# Mutations in a minibinder designed against RsfS

The target was the ribosomal silencing factor RsfS from Gammaproteobacteria.

Target sequence: MTKLLTAAELKDLALASIEELKAQDITVLDVRGKASFTDFMIVASGTSDRHLKAMSNQIHIDAKAAGNPPLSTEGEDTRNWILVDLGDVIVHLMRPEVREMYEIEKLWRIGGNMRTSNHSA

Starting binder sequence: MNERLAALLEEMEDGGEIRLAFTALAMARVLEKRAIRSGDPAEFDRKADRLVDRIEEYREEQRRAQ

Structure prediction before any mutation:
Amino acid sequence: MTKLLTAAELKDLALASIEELKAQDITVLDVRGKASFTDFMIVASGTSDRHLKAMSNQIHIDAKAAGNPPLSTEGEDTRNWILVDLGDVIVHLMRPEVREMYEIEKLWRIGGNMRTSNHSA
Amino acid sequence: MNERLAALLEEMEDGGEIRLAFTALAMARVLEKRAIRSGDPAEFDRKADRLVDRIEEYREEQRRAQ
Repeated sequence: MTKLLTAAELKDLALASIEELKAQDITVLDVRGKASFTDFMIVASGTSDRHLKAMSNQIHIDAKAAGNPPLSTEGEDTRNWILVDLGDVIVHLMRPEVREMYEIEKLWRIGGNMRTSNHSA
Repeated sequence: MNERLAALLEEMEDGGEIRLAFTALAMARVLEKRAIRSGDPAEFDRKADRLVDRIEEYREEQRRAQ
């Protein structure tokens, strides 16, 4: 009997997929408490549109083989920002300049993890 | 498209928050595909409402941070 992976197992599977392809600057966000539709987001950078697509494809292959095929993928036609929805995990594959521009990590962070708590705030 | 989200996207674009609007749209497409896959069209509206709630909270946080 094949069942969907737990959120943590999906997270580890997606991490392994993109690490195999040498994803850059991988950040994992625990978004329980800020997002109602997923548990973790992974944000990672790639060096080219082909690199982003390759990582997306690897996630698809690995997740399907584990019995948890992705629910959807967005952005493959632009390849500057590919978003792979695994359900309890959403993976953001981005060029570095796009990643800085759209501030995904700030939008979904928990609390004031920008280290502003020791300022005049 | 969810009417609250559409109105928010227009407001953000008019106010120069283009990157946040694009982020919101990317997430909205994910939520829409989930709703189609699950056969529950109300799921999109519920999750889009939650997305709007979070984006407006983030916009307020940004205004306070200048």

However plausible, all the structures and binding effects described here were computed rather than measured.

1. The first mutant combined p.Ala26Met and p.Arg37Glu in the binder's second helix with p.Arg54Gln and p.Tyr58Ile in its third. Ala26 had grazed target Trp81 and Leu83, Arg37 had met target Leu71, Arg54 target Lys34, Leu107 and Trp108, and Tyr58 target Lys106 and Leu107. This variant was thought to leave the binder far less able to bind. No reliable pose emerged and no single mutation could be blamed. The starting design remained the reference.

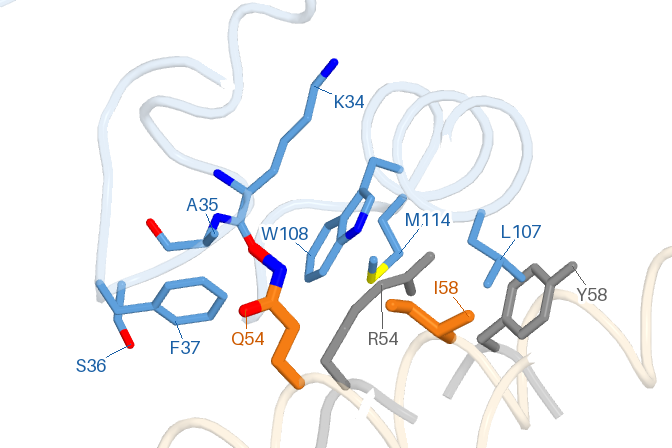
Binder mutations p.Arg54Gln and p.Tyr58Ile near target Lys34, Leu107 and Trp108, with old side chains gray, new ones orange and target residues blue. Here and below, any dashes link polar atoms that lie close in one sampled model; some don't hold up in repeat predictions, and the text doesn't count them.

2. Next came p.Leu31Tyr and p.Ile55Thr. Binder Leu31 had rested on target Phe37, while Ile55 only brushed target Leu107. When the pair was modeled, the complex was greatly destabilized and had no dependable geometry. Tyrosine may have been too bulky beside Phe37, though the threonine could also have contributed.

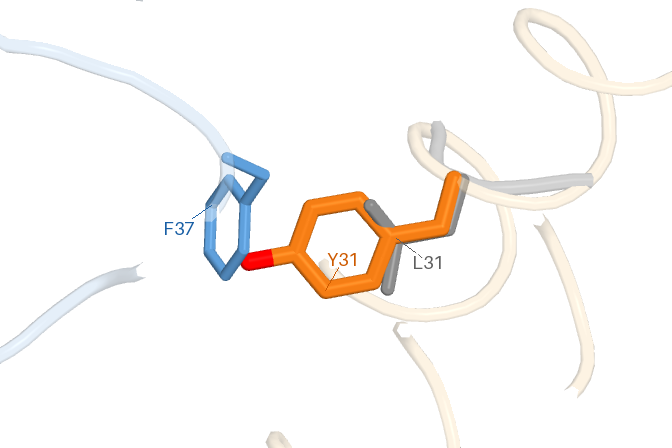
Binder p.Leu31Tyr beside target Phe37, with the mutant laid onto the reference pose.

3. This mutant carried p.Leu31Ile, p.Lys33Leu, p.Leu51Tyr and p.Arg54Asp. Binder Leu31 and Leu51 had touched target Phe37 and Trp108 respectively, Lys33 had formed a salt bridge with target Glu74, and Arg54 had lain against target Leu107 and Trp108. The sequence was predicted to bind much more loosely, with no clear placement. Losing the salt bridge and disturbing the nonpolar packing were both plausible causes.

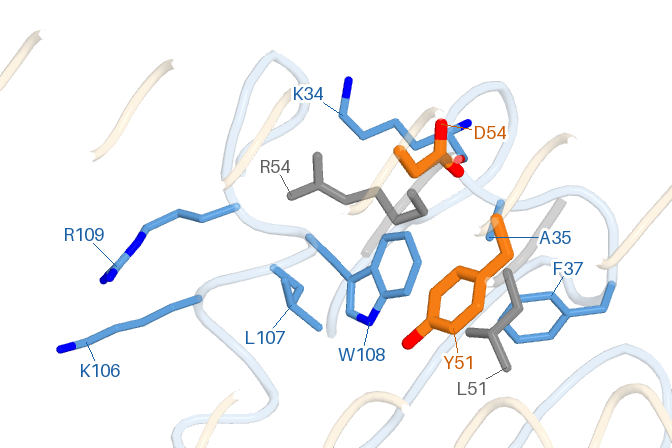
Binder p.Arg54Asp and p.Leu51Tyr near target Lys34, Phe37, Leu107 and Trp108.

4. Two charges were reversed by p.Lys33Asp and p.Glu61Lys. Besides pairing with target Glu74, binder Lys33 had contacted target Ser72 and hydrogen-bonded to the Thr73 backbone. Glu61 had been at the edge of contact with target Lys34. The variant was expected to be far less able to bind, and could not be placed with confidence. Each new residue would have faced a like charge, so repulsion was a reasonable inference.

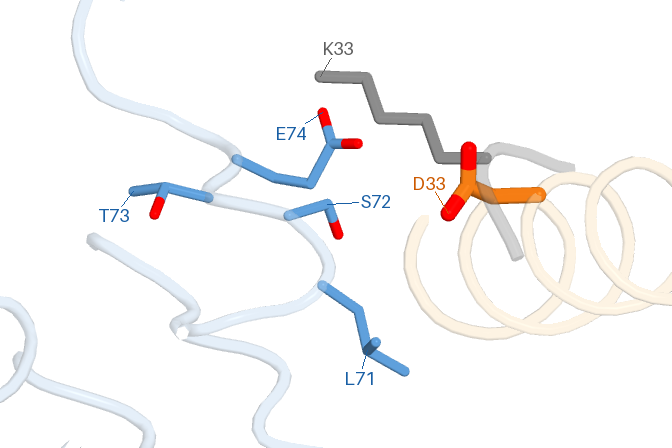
Binder p.Lys33Asp beside target Ser72, Thr73 and Glu74.

5. Here p.Phe22Trp, p.Leu31Glu, p.Arg50Ala and p.Tyr58Leu were made together. Binder Phe22 had leaned on target Trp81 and Tyr102, Leu31 on target Phe37, Arg50 on target Ser36, and Tyr58 on target Lys106 and Leu107. In the model, the complex was severely destabilized and its arrangement uncertain. Burying a carboxylate against Phe37 could have been costly, but that effect was not isolated.

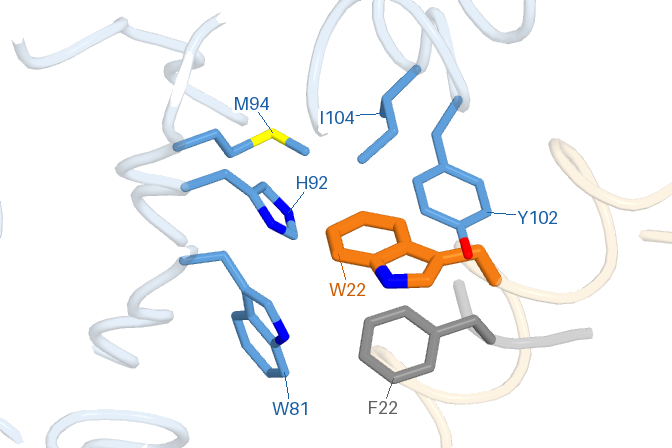
Binder p.Phe22Trp near target Trp81, Tyr102 and Ile104.

6. The single mutation p.Leu51Met altered a third-helix binder residue that had sat against target Trp108. The resulting sequence was predicted to bind more loosely. Methionine kept that contact and also reached target Phe37, so the contacts did not explain the loss. Perhaps its more flexible chain cost more to hold in place than leucine.

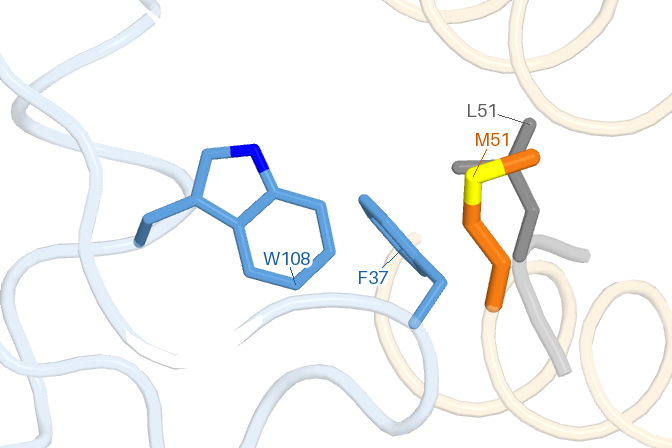
Binder p.Leu51Met beside target Phe37 and Trp108.

7. Another single mutation, p.Arg54Gly, replaced a binder arginine that had lain along target Lys34, Leu107 and Trp108. It had hydrogen-bonded to the Leu107 backbone, while holding its positive charge near that of Lys34. The variant was thought to be far less able to bind, and gave no trustworthy pose. Glycine relieved the charge conflict, but presumably sacrificed useful packing and may have weakened the helix.

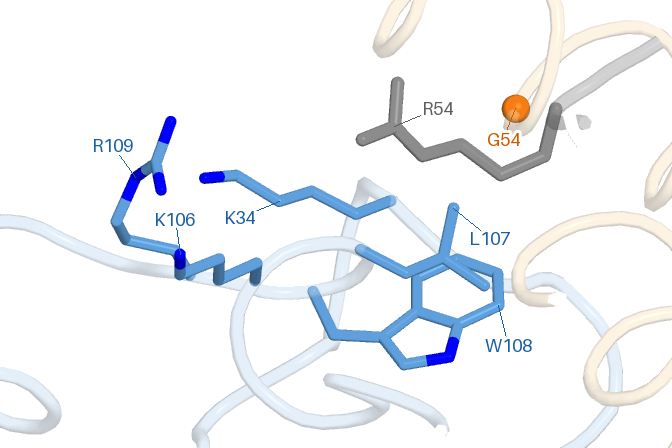
Binder p.Arg54Gly near target Lys34, Leu107 and Trp108.

8. Mutations p.Met27Leu and p.Leu31Val changed neighboring turns of the binder's second helix, both of which had touched target Phe37. When they were modeled, the complex was essentially unaffected. Both new residues retained Phe37, and Leu27 added target Ile104 and Trp108. Binder Thr23 gained a hydrogen bond to the target Tyr102 backbone, while binder Lys33 left target Ser72. This patch apparently tolerated some exchange of aliphatic side chains, but the reference stayed unchanged.

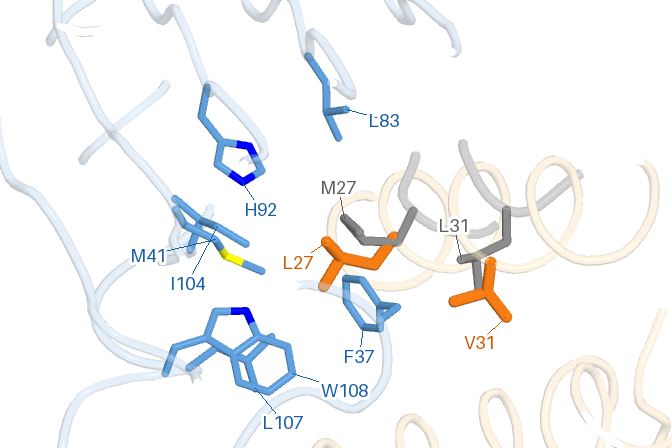
Binder p.Met27Leu and p.Leu31Val near target Phe37, Ile104 and Trp108.

9. This mutant paired p.Arg50Asn with p.Arg54Ile. Binder Arg50 had rested on target Ser36, and Arg54 on target Lys34, Leu107 and Trp108. The sequence was predicted to bind more tightly and became the reference. Asn50 hydrogen-bonded to the target's Ser36 side chain and its Lys34 and Ser36 backbone, while Ile54 nestled against target Lys34, Ala35 and Trp108. Unlike glycine, isoleucine removed the charge while preserving packing. Both mutations plausibly helped, though their shares could not be separated.

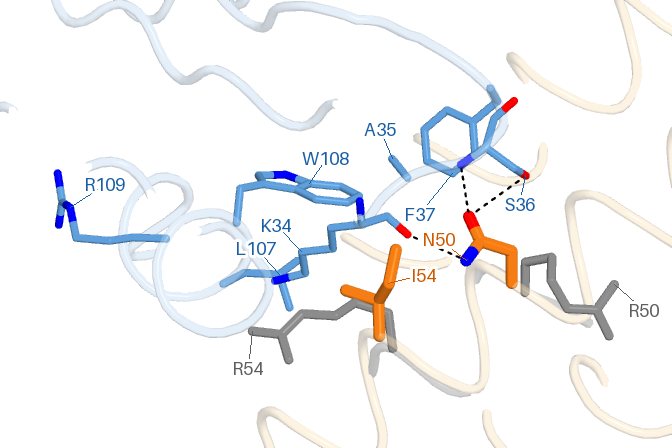
Binder p.Arg54Ile and p.Arg50Asn near target Lys34, Ala35, Ser36 and Trp108.

10. The new reference received p.Leu31Phe, p.Lys33Phe, p.Arg37Lys and p.Tyr58Val. Binder Leu31 had contacted target Phe37, Lys33 had paired with target Glu74, Arg37 had hydrogen-bonded to the target Leu71 backbone, and Tyr58 had covered target Lys106, Leu107 and Ile110. The variant was expected to be much less able to bind, and no convincing pose was found. Loss of the salt bridge was again a suspect, as were crowding at position 31 and reduced coverage at 58.

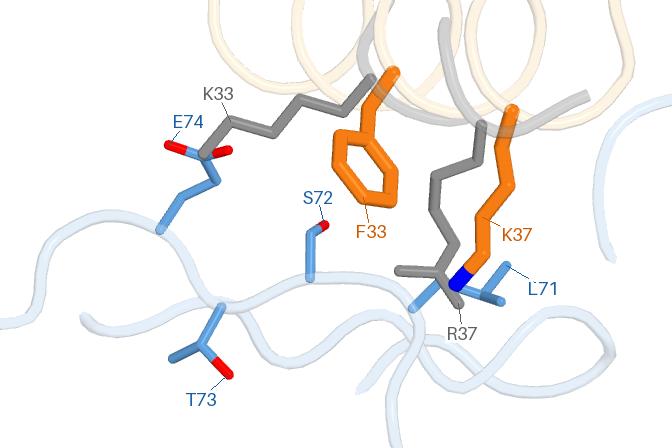
Binder p.Lys33Phe and p.Arg37Lys beside target Leu71, Ser72, Thr73 and Glu74.

11. On its own, p.Phe22Asp put a small acidic residue where the binder's phenyl ring had met target Trp81 and Tyr102. When it was modeled, the complex was stabilized, and this mutant became the reference. Asp22 gave up Trp81 but stayed against Tyr102 and hydrogen-bonded to it. A carboxylate accepts a hydrogen bond from a tyrosine hydroxyl readily, which probably suited this site better than aromatic bulk.

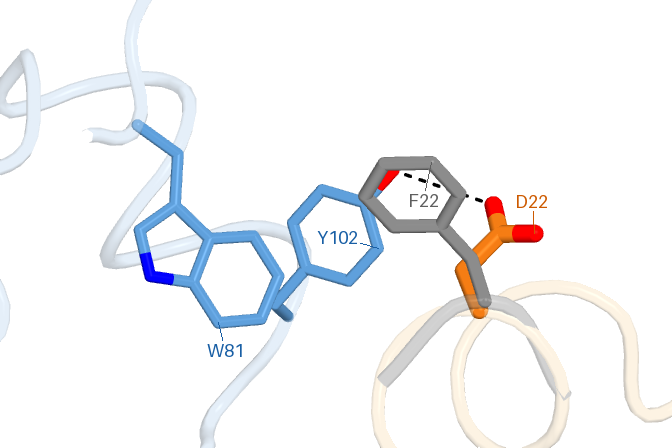
Binder p.Phe22Asp beside target Trp81 and Tyr102.

12. Mutations p.Glu57Asp and p.Gln62Met changed third-helix binder residues that had lacked any lasting contact with the target. The sequence was predicted to bind about as tightly as the reference, and was not kept. Asp57 reached target Gly111 and hydrogen-bonded to the Gly112 backbone, and Met62 touched target Lys106, while binder Ile54 lost target Lys34. The new contacts may have been too peripheral to matter.

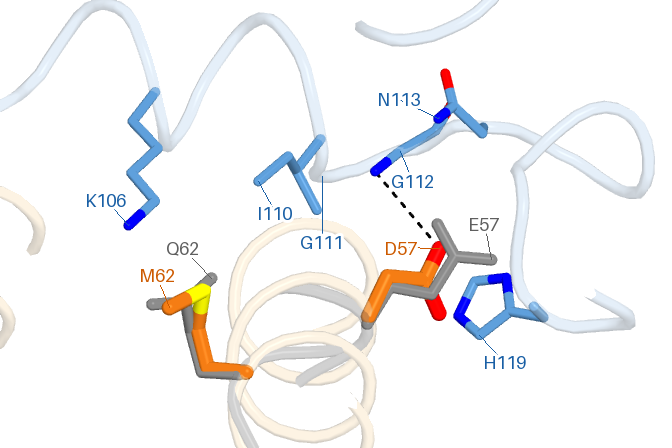
Binder p.Glu57Asp and p.Gln62Met near target Lys106, Gly111 and Gly112, with the reference binder laid onto the new pose.

13. Next, p.Asn50Met replaced the binder amide that had hydrogen-bonded to both the backbone and side chain of target Ser36. The variant was thought to be less able to bind. Met50 still touched Ser36 but lost those bonds, and binder Lys47 also lost a bond to the Ser36 backbone. With arginine's earlier showing, this suggested that the target loop favored a short, polar partner.

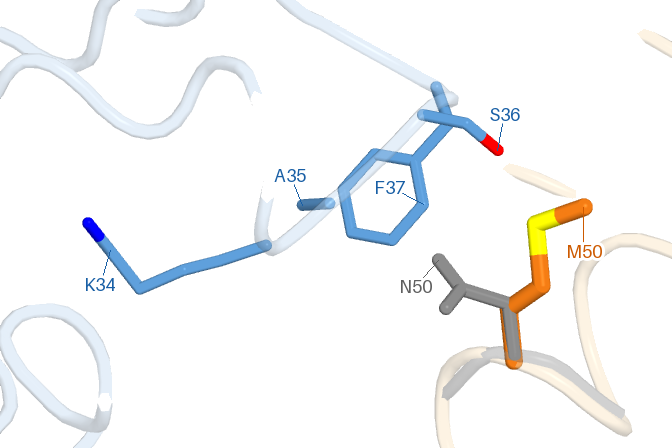
Binder p.Asn50Met beside target Lys34, Ala35, Ser36 and Phe37.

14. This mutant combined p.Arg19Tyr, p.Ala26Val, p.Asp49Asn and p.Glu57Asp. Binder Arg19 had lain on target Met101 and Tyr102, Ala26 had grazed target Leu83, and Asp49 and Glu57 had no persistent partners. In the model the complex was stabilized, and all four mutations entered the reference. Tyr19 kept the arginine's partners, Val26 reached target Glu74 and Trp81, and Asn49 and Asp57 made no stable contact. Binder Arg29 gained a salt bridge to target Glu74, and Leu20 met target Leu107. Better packing at 19 and 26 was a plausible explanation, though neither was tested alone.

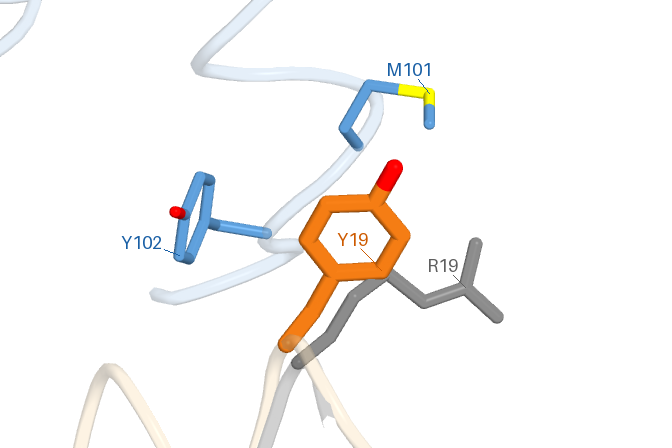
Binder p.Arg19Tyr beside target Met101 and Tyr102.

15. Mutations p.Thr23Tyr, p.Arg34Met, p.Lys47Leu and p.Glu61Tyr followed. Binder Thr23 had touched target Trp81, Lys47 target Ser36 and Phe37, and Glu61, faintly, target Gly112. Arg34 had formed a salt bridge with target Asp85 and hydrogen bonds to the target backbone at Phe37 and Gly87. The sequence was predicted to bind with roughly unchanged tightness, so the reference stood. Tyr23 settled among target Trp81, Tyr102, Ile104 and Leu107 and hydrogen-bonded to His92 and Trp108. Met34 and Leu47 touched only target Phe37, and Tyr61 reached target Ile110. Binder Arg37 took over the bridge to Asp85, so gains may have offset losses.

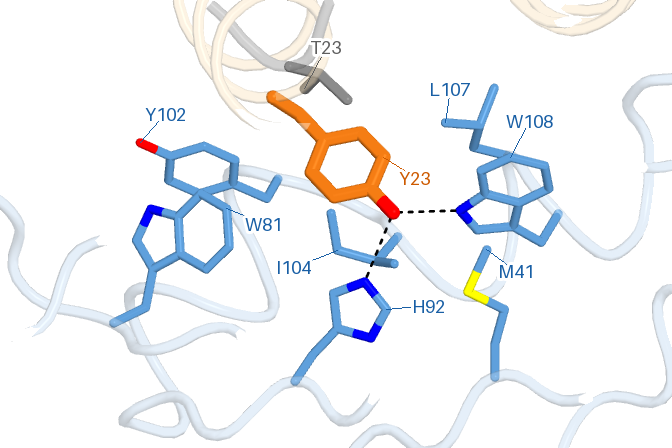
Binder p.Thr23Tyr among target Trp81, His92, Tyr102, Ile104, Leu107 and Trp108.

16. This mutant joined p.Tyr19Pro and p.Thr23Ile. Binder Tyr19 had covered target Met101 and Tyr102, and Thr23 had met target Trp81. The variant was thought to be about as able to bind as the reference, and was not retained. Pro19 kept only Tyr102, while Ile23 added target Tyr102 and Leu107, and binder Leu51 lost target Trp108. Extra packing at 23 may have balanced the losses.

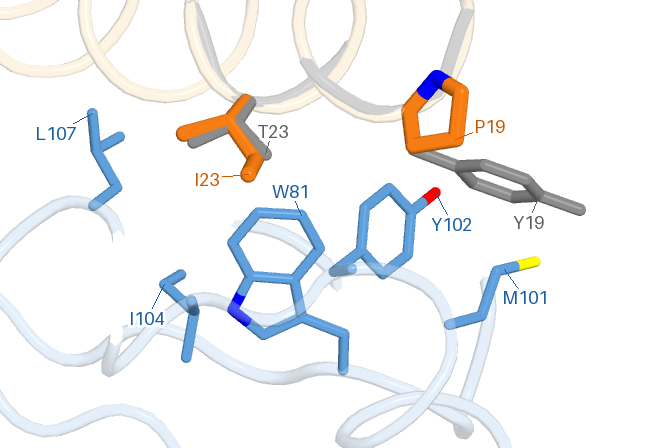
Binder p.Thr23Ile and p.Tyr19Pro near target Trp81, Met101, Tyr102 and Leu107.

The best design was therefore mutant 14, which carried p.Arg19Tyr, p.Phe22Asp, p.Ala26Val, p.Asp49Asn, p.Arg50Asn, p.Arg54Ile and p.Glu57Asp. It was predicted to bind far better than the starting design, through a confidently modeled interface.

Final binder sequence: MNERLAALLEEMEDGGEIYLADTALVMARVLEKRAIRSGDPAEFDRKANNLVDIIEDYREEQRRAQ

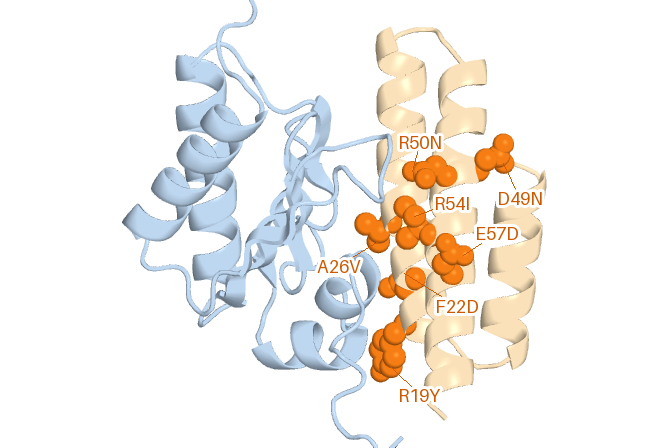
The whole final complex, with the target pale blue, the binder pale orange and side chains that differ from the start as orange spheres.

Overall, the predictions favored a nonpolar center bordered by well-matched polar groups. Aliphatic side chains at binder positions 27, 31, 51 and 54 covered target Phe37 and Trp108, with leucine preferred to methionine at 51. Binder Val26 and Thr23 met target Trp81, and position 23 appeared to have room for larger residues. Binder Tyr19 lay on target Met101 and Tyr102, though it seemed replaceable, and Tyr58 on target Lys106 and Leu107. At the borders, the models favored aspartate at binder position 22 for target Tyr102 and asparagine at 50 for target Ser36. Basic binder residues at 29 and 33 paired with target Glu74, and one at 34 or 37 with target Asp85.

The predictions most clearly disfavored glycine at binder position 54 and methionine at 50 or 51. Replacing binder Lys33 or Tyr58, or placing an aromatic or acidic residue at 31, always accompanied large predicted losses, although only in combination with other mutations. Additional contacts alone did not reliably improve predicted binding.